Side-chain swaps in a minibinder against a bacterial kinase

The target was a bacterial kinase, or possibly one domain of it, with this sequence: MEMIIFTGIPASGKSSLYKELFFNSHIRISMDLLNTRNKEGKLLQYCFDTQSKMVIDNTNVSRENRRKYIQLAIQNKYSIVGYFFESDIRDCLERNKNRKDSINETGIKAKYKELELPSLEEGFDQIVKVKIINNQFKISDYEI

The starting design was a minibinder of 63 residues: SELVRRYLRFVDDIIRRVRRIFRRAARESGNGGMTPEEIRRKLDSDVAFLRDALMKQLRDTMQ

Computed backbone of the complex, before any changes:
Amino acid sequence: MEMIIFTGIPASGKSSLYKELFFNSHIRISMDLLNTRNKEGKLLQYCFDTQSKMVIDNTNVSRENRRKYIQLAIQNKYSIVGYFFESDIRDCLERNKNRKDSINETGIKAKYKELELPSLEEGFDQIVKVKIINNQFKISDYEI
Amino acid sequence: SELVRRYLRFVDDIIRRVRRIFRRAARESGNGGMTPEEIRRKLDSDVAFLRDALMKQLRDTMQ
Repeated sequence: MEMIIFTGIPASGKSSLYKELFFNSHIRISMDLLNTRNKEGKLLQYCFDTQSKMVIDNTNVSRENRRKYIQLAIQNKYSIVGYFFESDIRDCLERNKNRKDSINETGIKAKYKELELPSLEEGFDQIVKVKIINNQFKISDYEI
Repeated sequence: SELVRRYLRFVDDIIRRVRRIFRRAARESGNGGMTPEEIRRKLDSDVAFLRDALMKQLRDTMQ
């Protein structure tokens, strides 16, 4: 089974890529929808119990944030694939302005400053890079 | 729409798997000291949580 871990600042395209590629094959784990770590933990456990594919659709910008999911995946013998949303912060700020649920730019900038690039030594089996070019997702191999 | 129908089938499949796995685990543990009614309530509660979470994701995704 597969755990996909997104890494990306707000407005980098995470939820849109989930909808395009993973919507009816992977359970989405998102704190924006679950609101509490207790509910996140319950849904994670159901995914493991049912052997369901999942996407961790949070910003996951720090190695510490990613480590907790990676440890759970290893314990449950899930493969681990990272999706790194490589976004120009200016593009993210502009996309945020146009969103119905826009957030404060300070929050986006803070996540950008906190960003630690994902690397295979964290325990990923694979990491891919995601860019938005001409309103389309372009996915390519990523190496660190 | 076809995307929504596929998602609803995905949800139903997950719920069926949850029910099957729960019942198997209860049999293997000798019900863990729970009555048949306690087992049913626990299962219904877990299913309700899971269905609610997956349906919220549908509503959010379709916006």

All structures and binding effects described here were predicted by a model, and none was measured in an experiment.

The site included a loop and strand running from target F23 to R28, with Y18, K19 and L33 nearby, and a target helix bearing K39, K42, L43, Y46, D49 and T50. The binder laid two helices across this surface. The first reached from target F23 to T50 and S52, and the second ran back from Y46 to F23. Each variant was built on the running best and compared with it, beginning with the starting design.

The first variant combined Y7M and F10S. Binder Y7 had rested on target F23, while F10 lay along N24, S25, H26 and I27. Predicted affinity was far lower, and the model could not place the binder reliably. Losing both aromatic rings probably removed much of the surface covering this loop, though the pair could not show which swap mattered more.

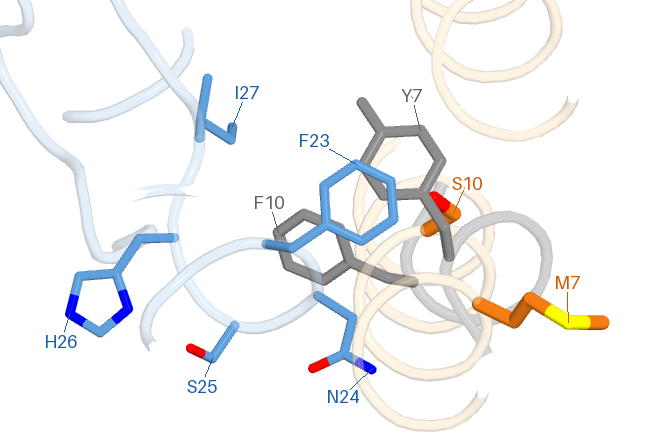
Y7M and F10S are laid onto the earlier pose beside target F23 to I27, with old side chains gray, new ones orange and target residues blue. Here and below, any dashes link polar atoms that lie close in one sampled model; some don't hold up in repeat predictions, and the text doesn't count them.

Next came F10L with L54A. Binder F10 covered target N24 to I27, and L54 met I27 from the second helix. This was a much poorer predicted binder, again without a dependable pose. Both replacements were nonpolar but smaller, which suggested that hydrophobic character was not enough without the bulk to enclose I27.

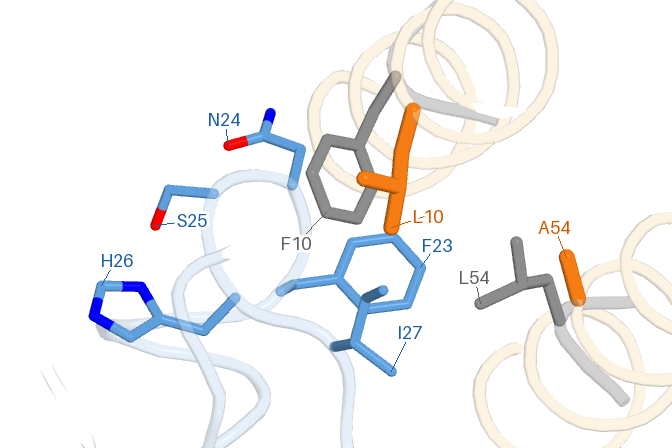
F10L and L54A are overlaid on the earlier pose, with target F23 to I27.

I21T changed a binder isoleucine that leaned on target T50. Predicted affinity stayed about the same, and the swap was not kept. The threonine touched neighboring target D49 instead, so this edge of the interface seemed to tolerate a smaller, more polar residue.

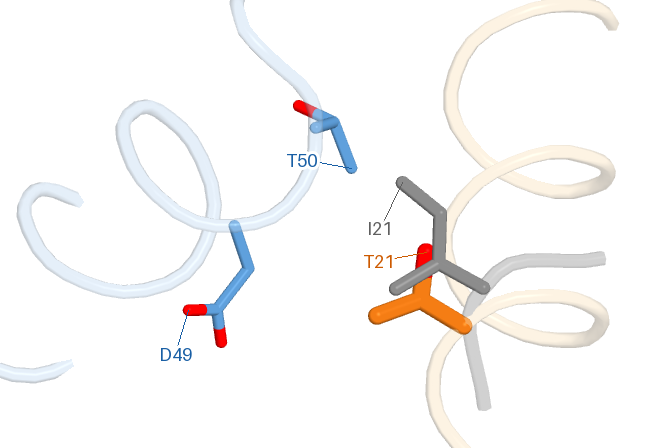
I21T is shown with target D49 and T50.

L50V shortened a binder leucine that only grazed target L43. Predicted affinity increased greatly, and this variant became the running best. The valine settled against target Y46, which also gained contact with binder V18 while losing it with F49. Binder D46 formed a salt bridge with target K42, and binder K56 traded its closeness to the like-charged target K39 for a hydrogen bond to the L33 backbone. The compact valine may have let both helices seat more comfortably.

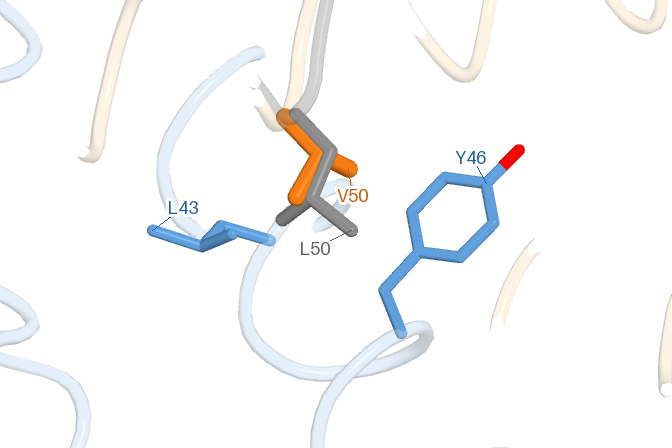
L50V is shown with target L43 and Y46.

With V50 carried forward, the next variant paired F10N and D46V. Binder F10 lay against target N24 to I27, while D46 made its salt bridge to K42 and a hydrogen bond to Y46. Predicted affinity decreased sharply, and no trustworthy placement emerged. One swap made an aromatic contact polar and the other removed a charged partner, so either could have been responsible.

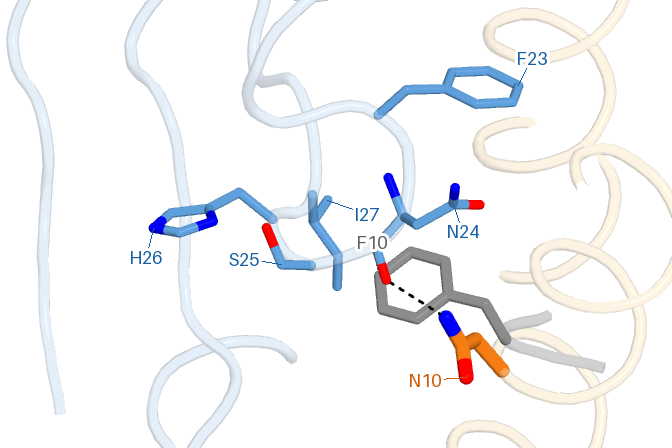
F10N is shown with target F23 to I27.

Y7I and Q63D altered opposite ends of the chain. In the running best, Y7 touched target F23 and had a backbone hydrogen bond with N24, while Q63 merely brushed target K100. The result was a far poorer predicted binder. Isoleucine still reached F23 but lacked the hydrogen bond, and the aspartate formed a salt bridge with K100. A charge pair at a probably mobile chain end may have been worth little beside the lost tyrosine, although neither swap was tested alone.

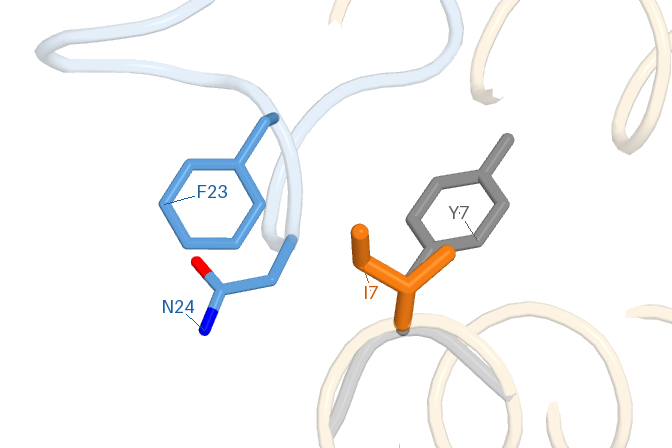
Y7I is shown with target F23 and N24.

V18K replaced a binder valine that sat against target Y46. Predicted affinity was lower. The lysine stretched over target Y46 and T50 and made a salt bridge with D49, but binder D46 lost its salt bridge to K42 and its hydrogen bond to Y46. The new charge pair may not have repaid what it disturbed.

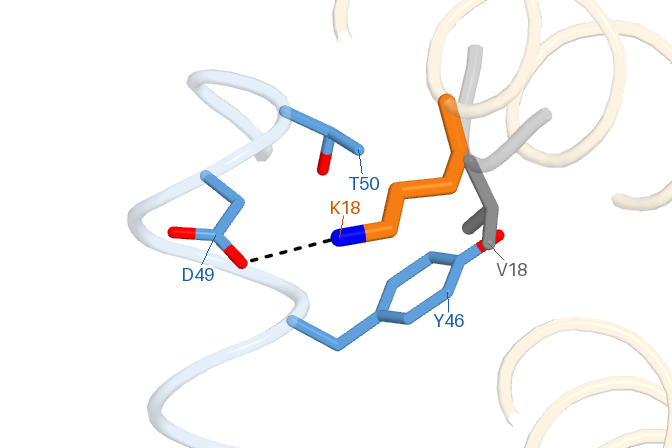
V18K is shown with target Y46, D49 and T50.

R6K exchanged a binder arginine that only skimmed target N24. Predicted affinity was essentially unchanged, so the running best stood. Lysine kept both the positive charge and the glancing contact, as one might expect of a conservative swap at the rim.

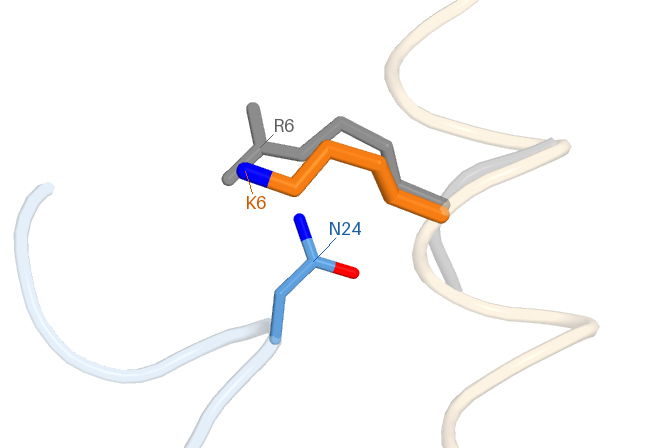
R6K is shown with target N24.

Q57W changed a binder glutamine that nestled among target Y18, F23, R28 and L33 and hydrogen-bonded to R28. Predicted affinity decreased steeply, and the binder's position became uncertain. Tryptophan was probably too bulky for this space, and it lacked the amide oxygen that can accept a hydrogen bond from arginine.

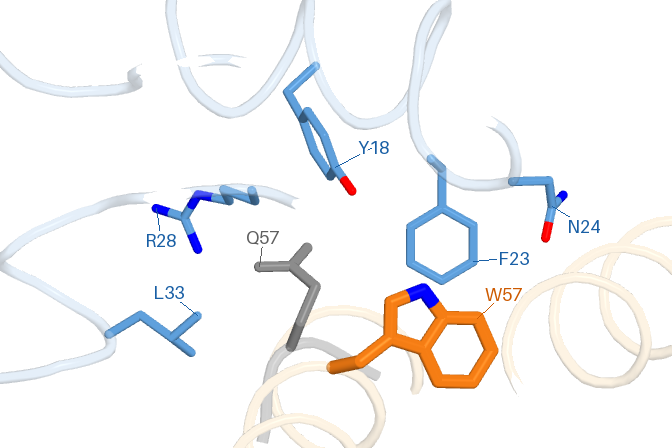
Q57W is laid onto the earlier pose among target Y18, F23, N24, R28 and L33.

F49L was then combined with A53R. Binder F49 rested on target K39, K42 and L43, and A53 lightly touched L33, L34 and L43. This variant was a much poorer predicted binder, for which the model found no convincing arrangement. A long, charged arginine facing those leucines was a plausible cause, alongside the loss of the phenyl ring.

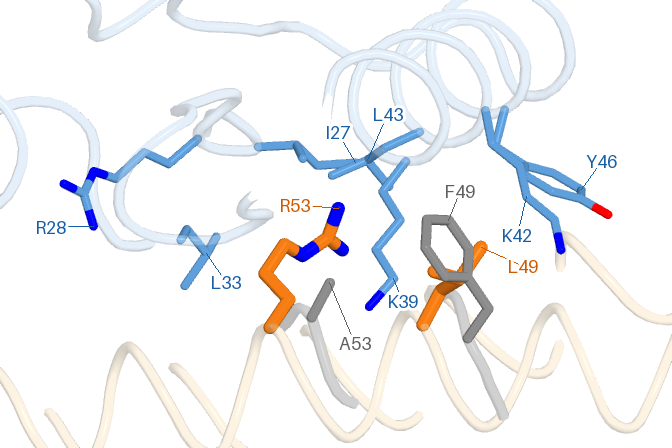
F49L and A53R are overlaid on the earlier pose, with target I27, R28, L33, K39, K42, L43 and Y46.

Another pair was V18Y and T61V. Binder V18 contacted target Y46, and T61 lay against K19 and F23. Predicted affinity decreased. The new valine kept the threonine's partners, and the new tyrosine reached target Y46 and T50, while binder D46 lost its hold on K42 and Y46. Crowding by the tyrosine might explain this, but a cost from T61V could not be excluded.

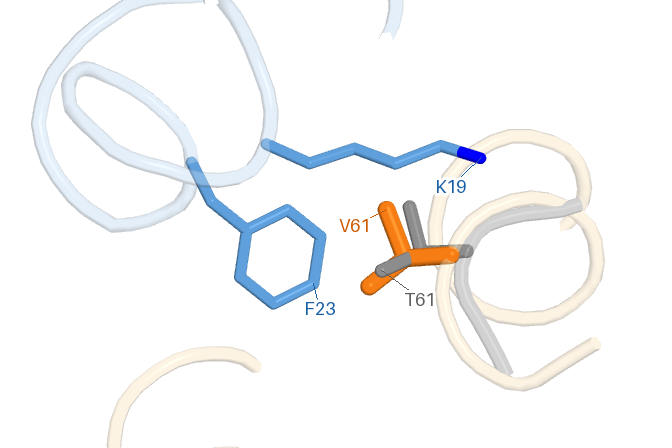
T61V is shown with target K19 and F23.

R17V and V18I changed neighbors on the first helix. Binder R17 hydrogen-bonded to target S52 and the backbone of T50, and V18 touched Y46. Predicted affinity was much lower. Both new side chains simply rested on target T50. Valine could not reproduce the arginine's reach or hydrogen bonds, a likely cost, though the isoleucine's move away from Y46 may also have counted.

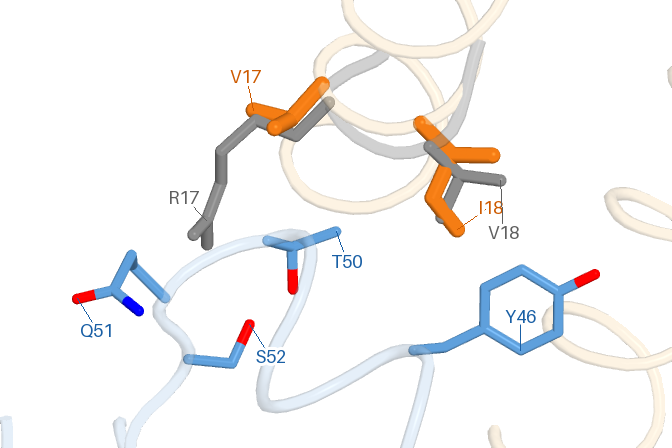
R17V and V18I are shown with target Y46, T50, Q51 and S52.

Y7A and T61A trimmed binder residues that shared target F23, with Y7 also bonding to N24 and T61 also touching K19. The variant was a poorer predicted binder. The alanines still met F23, and A61 still met K19, but the backbone hydrogen bond with N24 was gone. Smaller side chains presumably buried less surface, although the contacts did not explain why this pair cost less than Y7I with Q63D.

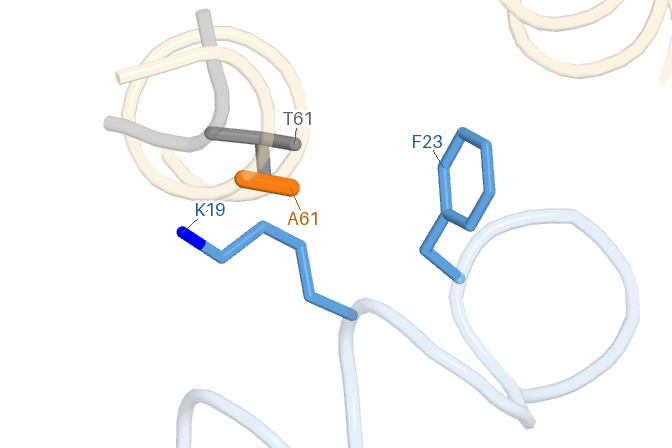
T61A is shown with target K19 and F23.

V50T revisited the binder valine that pressed on target Y46. Predicted affinity decreased by a wide margin. The threonine hardly reached Y46, binder V18 lost that contact too, and the salt bridge from binder D46 to target K42 disappeared. Threonine has nearly the shape of valine, with a hydroxyl in place of a methyl, so this position appeared to need a side chain that was nonpolar as well as compact.

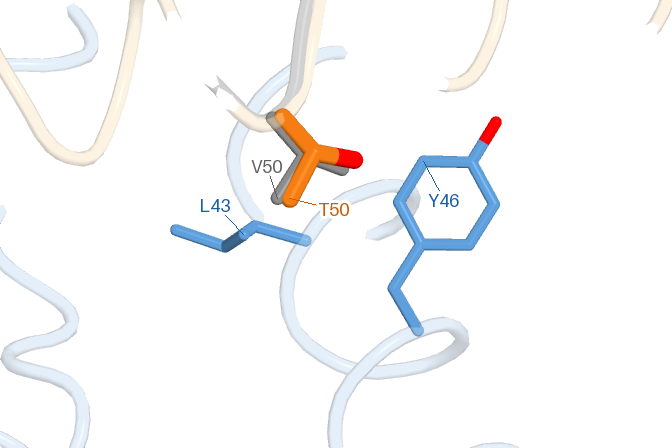
V50T is shown with target L43 and Y46.

F49D put an acid in place of the binder ring lying on target K39, K42 and L43. Predicted affinity was far lower, and the model gave no reliable complex. Lysines carry long hydrocarbon stems beneath their charges, and together with L43 those stems probably formed a greasy patch that suited a ring much better than a short carboxylate.

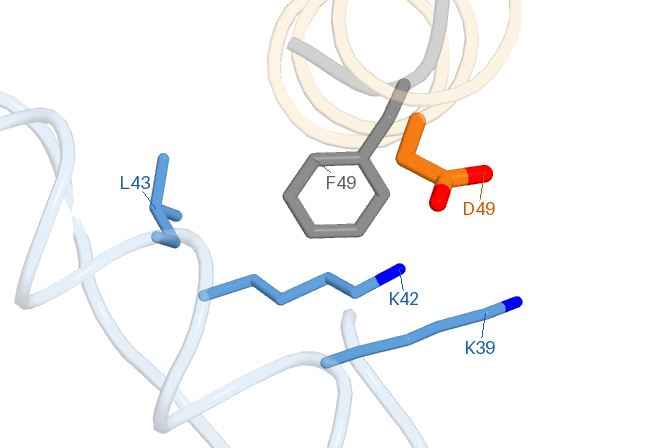
F49D is shown with target K39, K42 and L43.

F49L, now on its own, altered the same contact with target K39, K42 and L43. Predicted affinity decreased. Leucine kept the lysines but lost L43, which binder V50 picked up, so it seemed only a partial substitute for the ring. The drop was smaller than with F49L and A53R together, implying that the arginine had added a cost of its own.

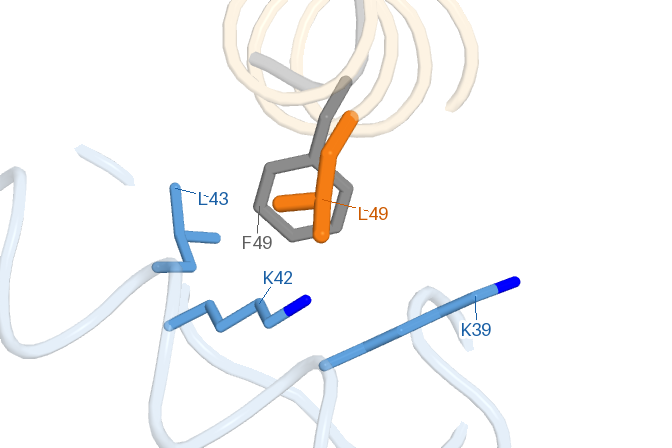
F49L is shown with target K39, K42 and L43.

V18K was then paired with Q57N. Binder V18 sat on target Y46, and Q57 lay among Y18, F23, R28 and L33, bonding to R28. Predicted affinity was higher, and both swaps entered the running best. The lysine again bridged to target D49, and binder D46 again lost its bonds to K42 and Y46. The asparagine gave up F23 but hydrogen-bonded to both target Y18 and R28. Since V18K alone had lowered predicted affinity, the gain pointed to Q57N, whose shorter amide may have fitted these partners better. Whether it needed the lysine was not tested.

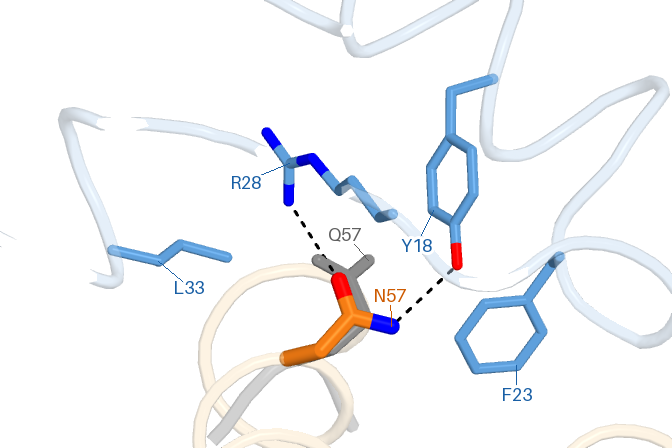
Q57N is shown with target Y18, F23, R28 and L33.

The best design overall carried V18K, L50V and Q57N. It was a far better predicted binder than the start, with a confidently modelled interface and this sequence: SELVRRYLRFVDDIIRRKRRIFRRAARESGNGGMTPEEIRRKLDSDVAFVRDALMKNLRDTMQ

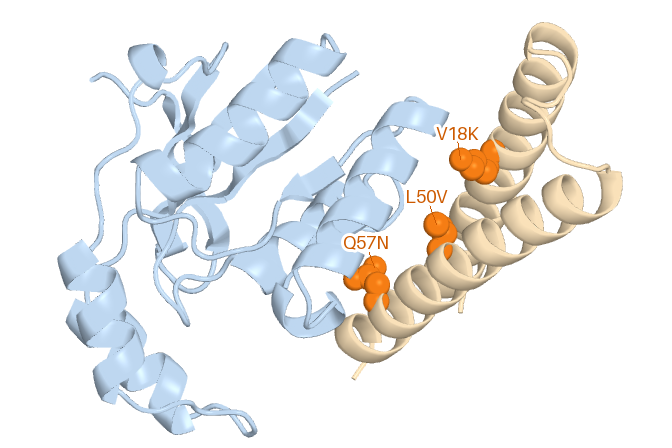
The final complex is shown with the target pale blue, the binder pale orange and the side chains that differ from the start as orange spheres.

On the binder's first helix, the predictions favored aromatic residues at 7 and 10 against target F23 to I27, and an arginine at 17 reaching T50 and S52. That evidence came from paired swaps, as did the support for leucine at 54 and threonine at 61. Positions 6 and 21 tolerated the swaps tried, while lysine at 18 was favored only in company with N57.

On the second helix, they favored a phenyl ring at 49 over target K39, K42 and L43, a compact nonpolar valine at 50 against Y46, a small residue at 53, and a short amide at 57 for Y18 and R28. They argued against an acid at 49, a hydroxyl at 50, arginine at 53 and tryptophan at 57, and against assuming that an added salt bridge would by itself raise predicted affinity.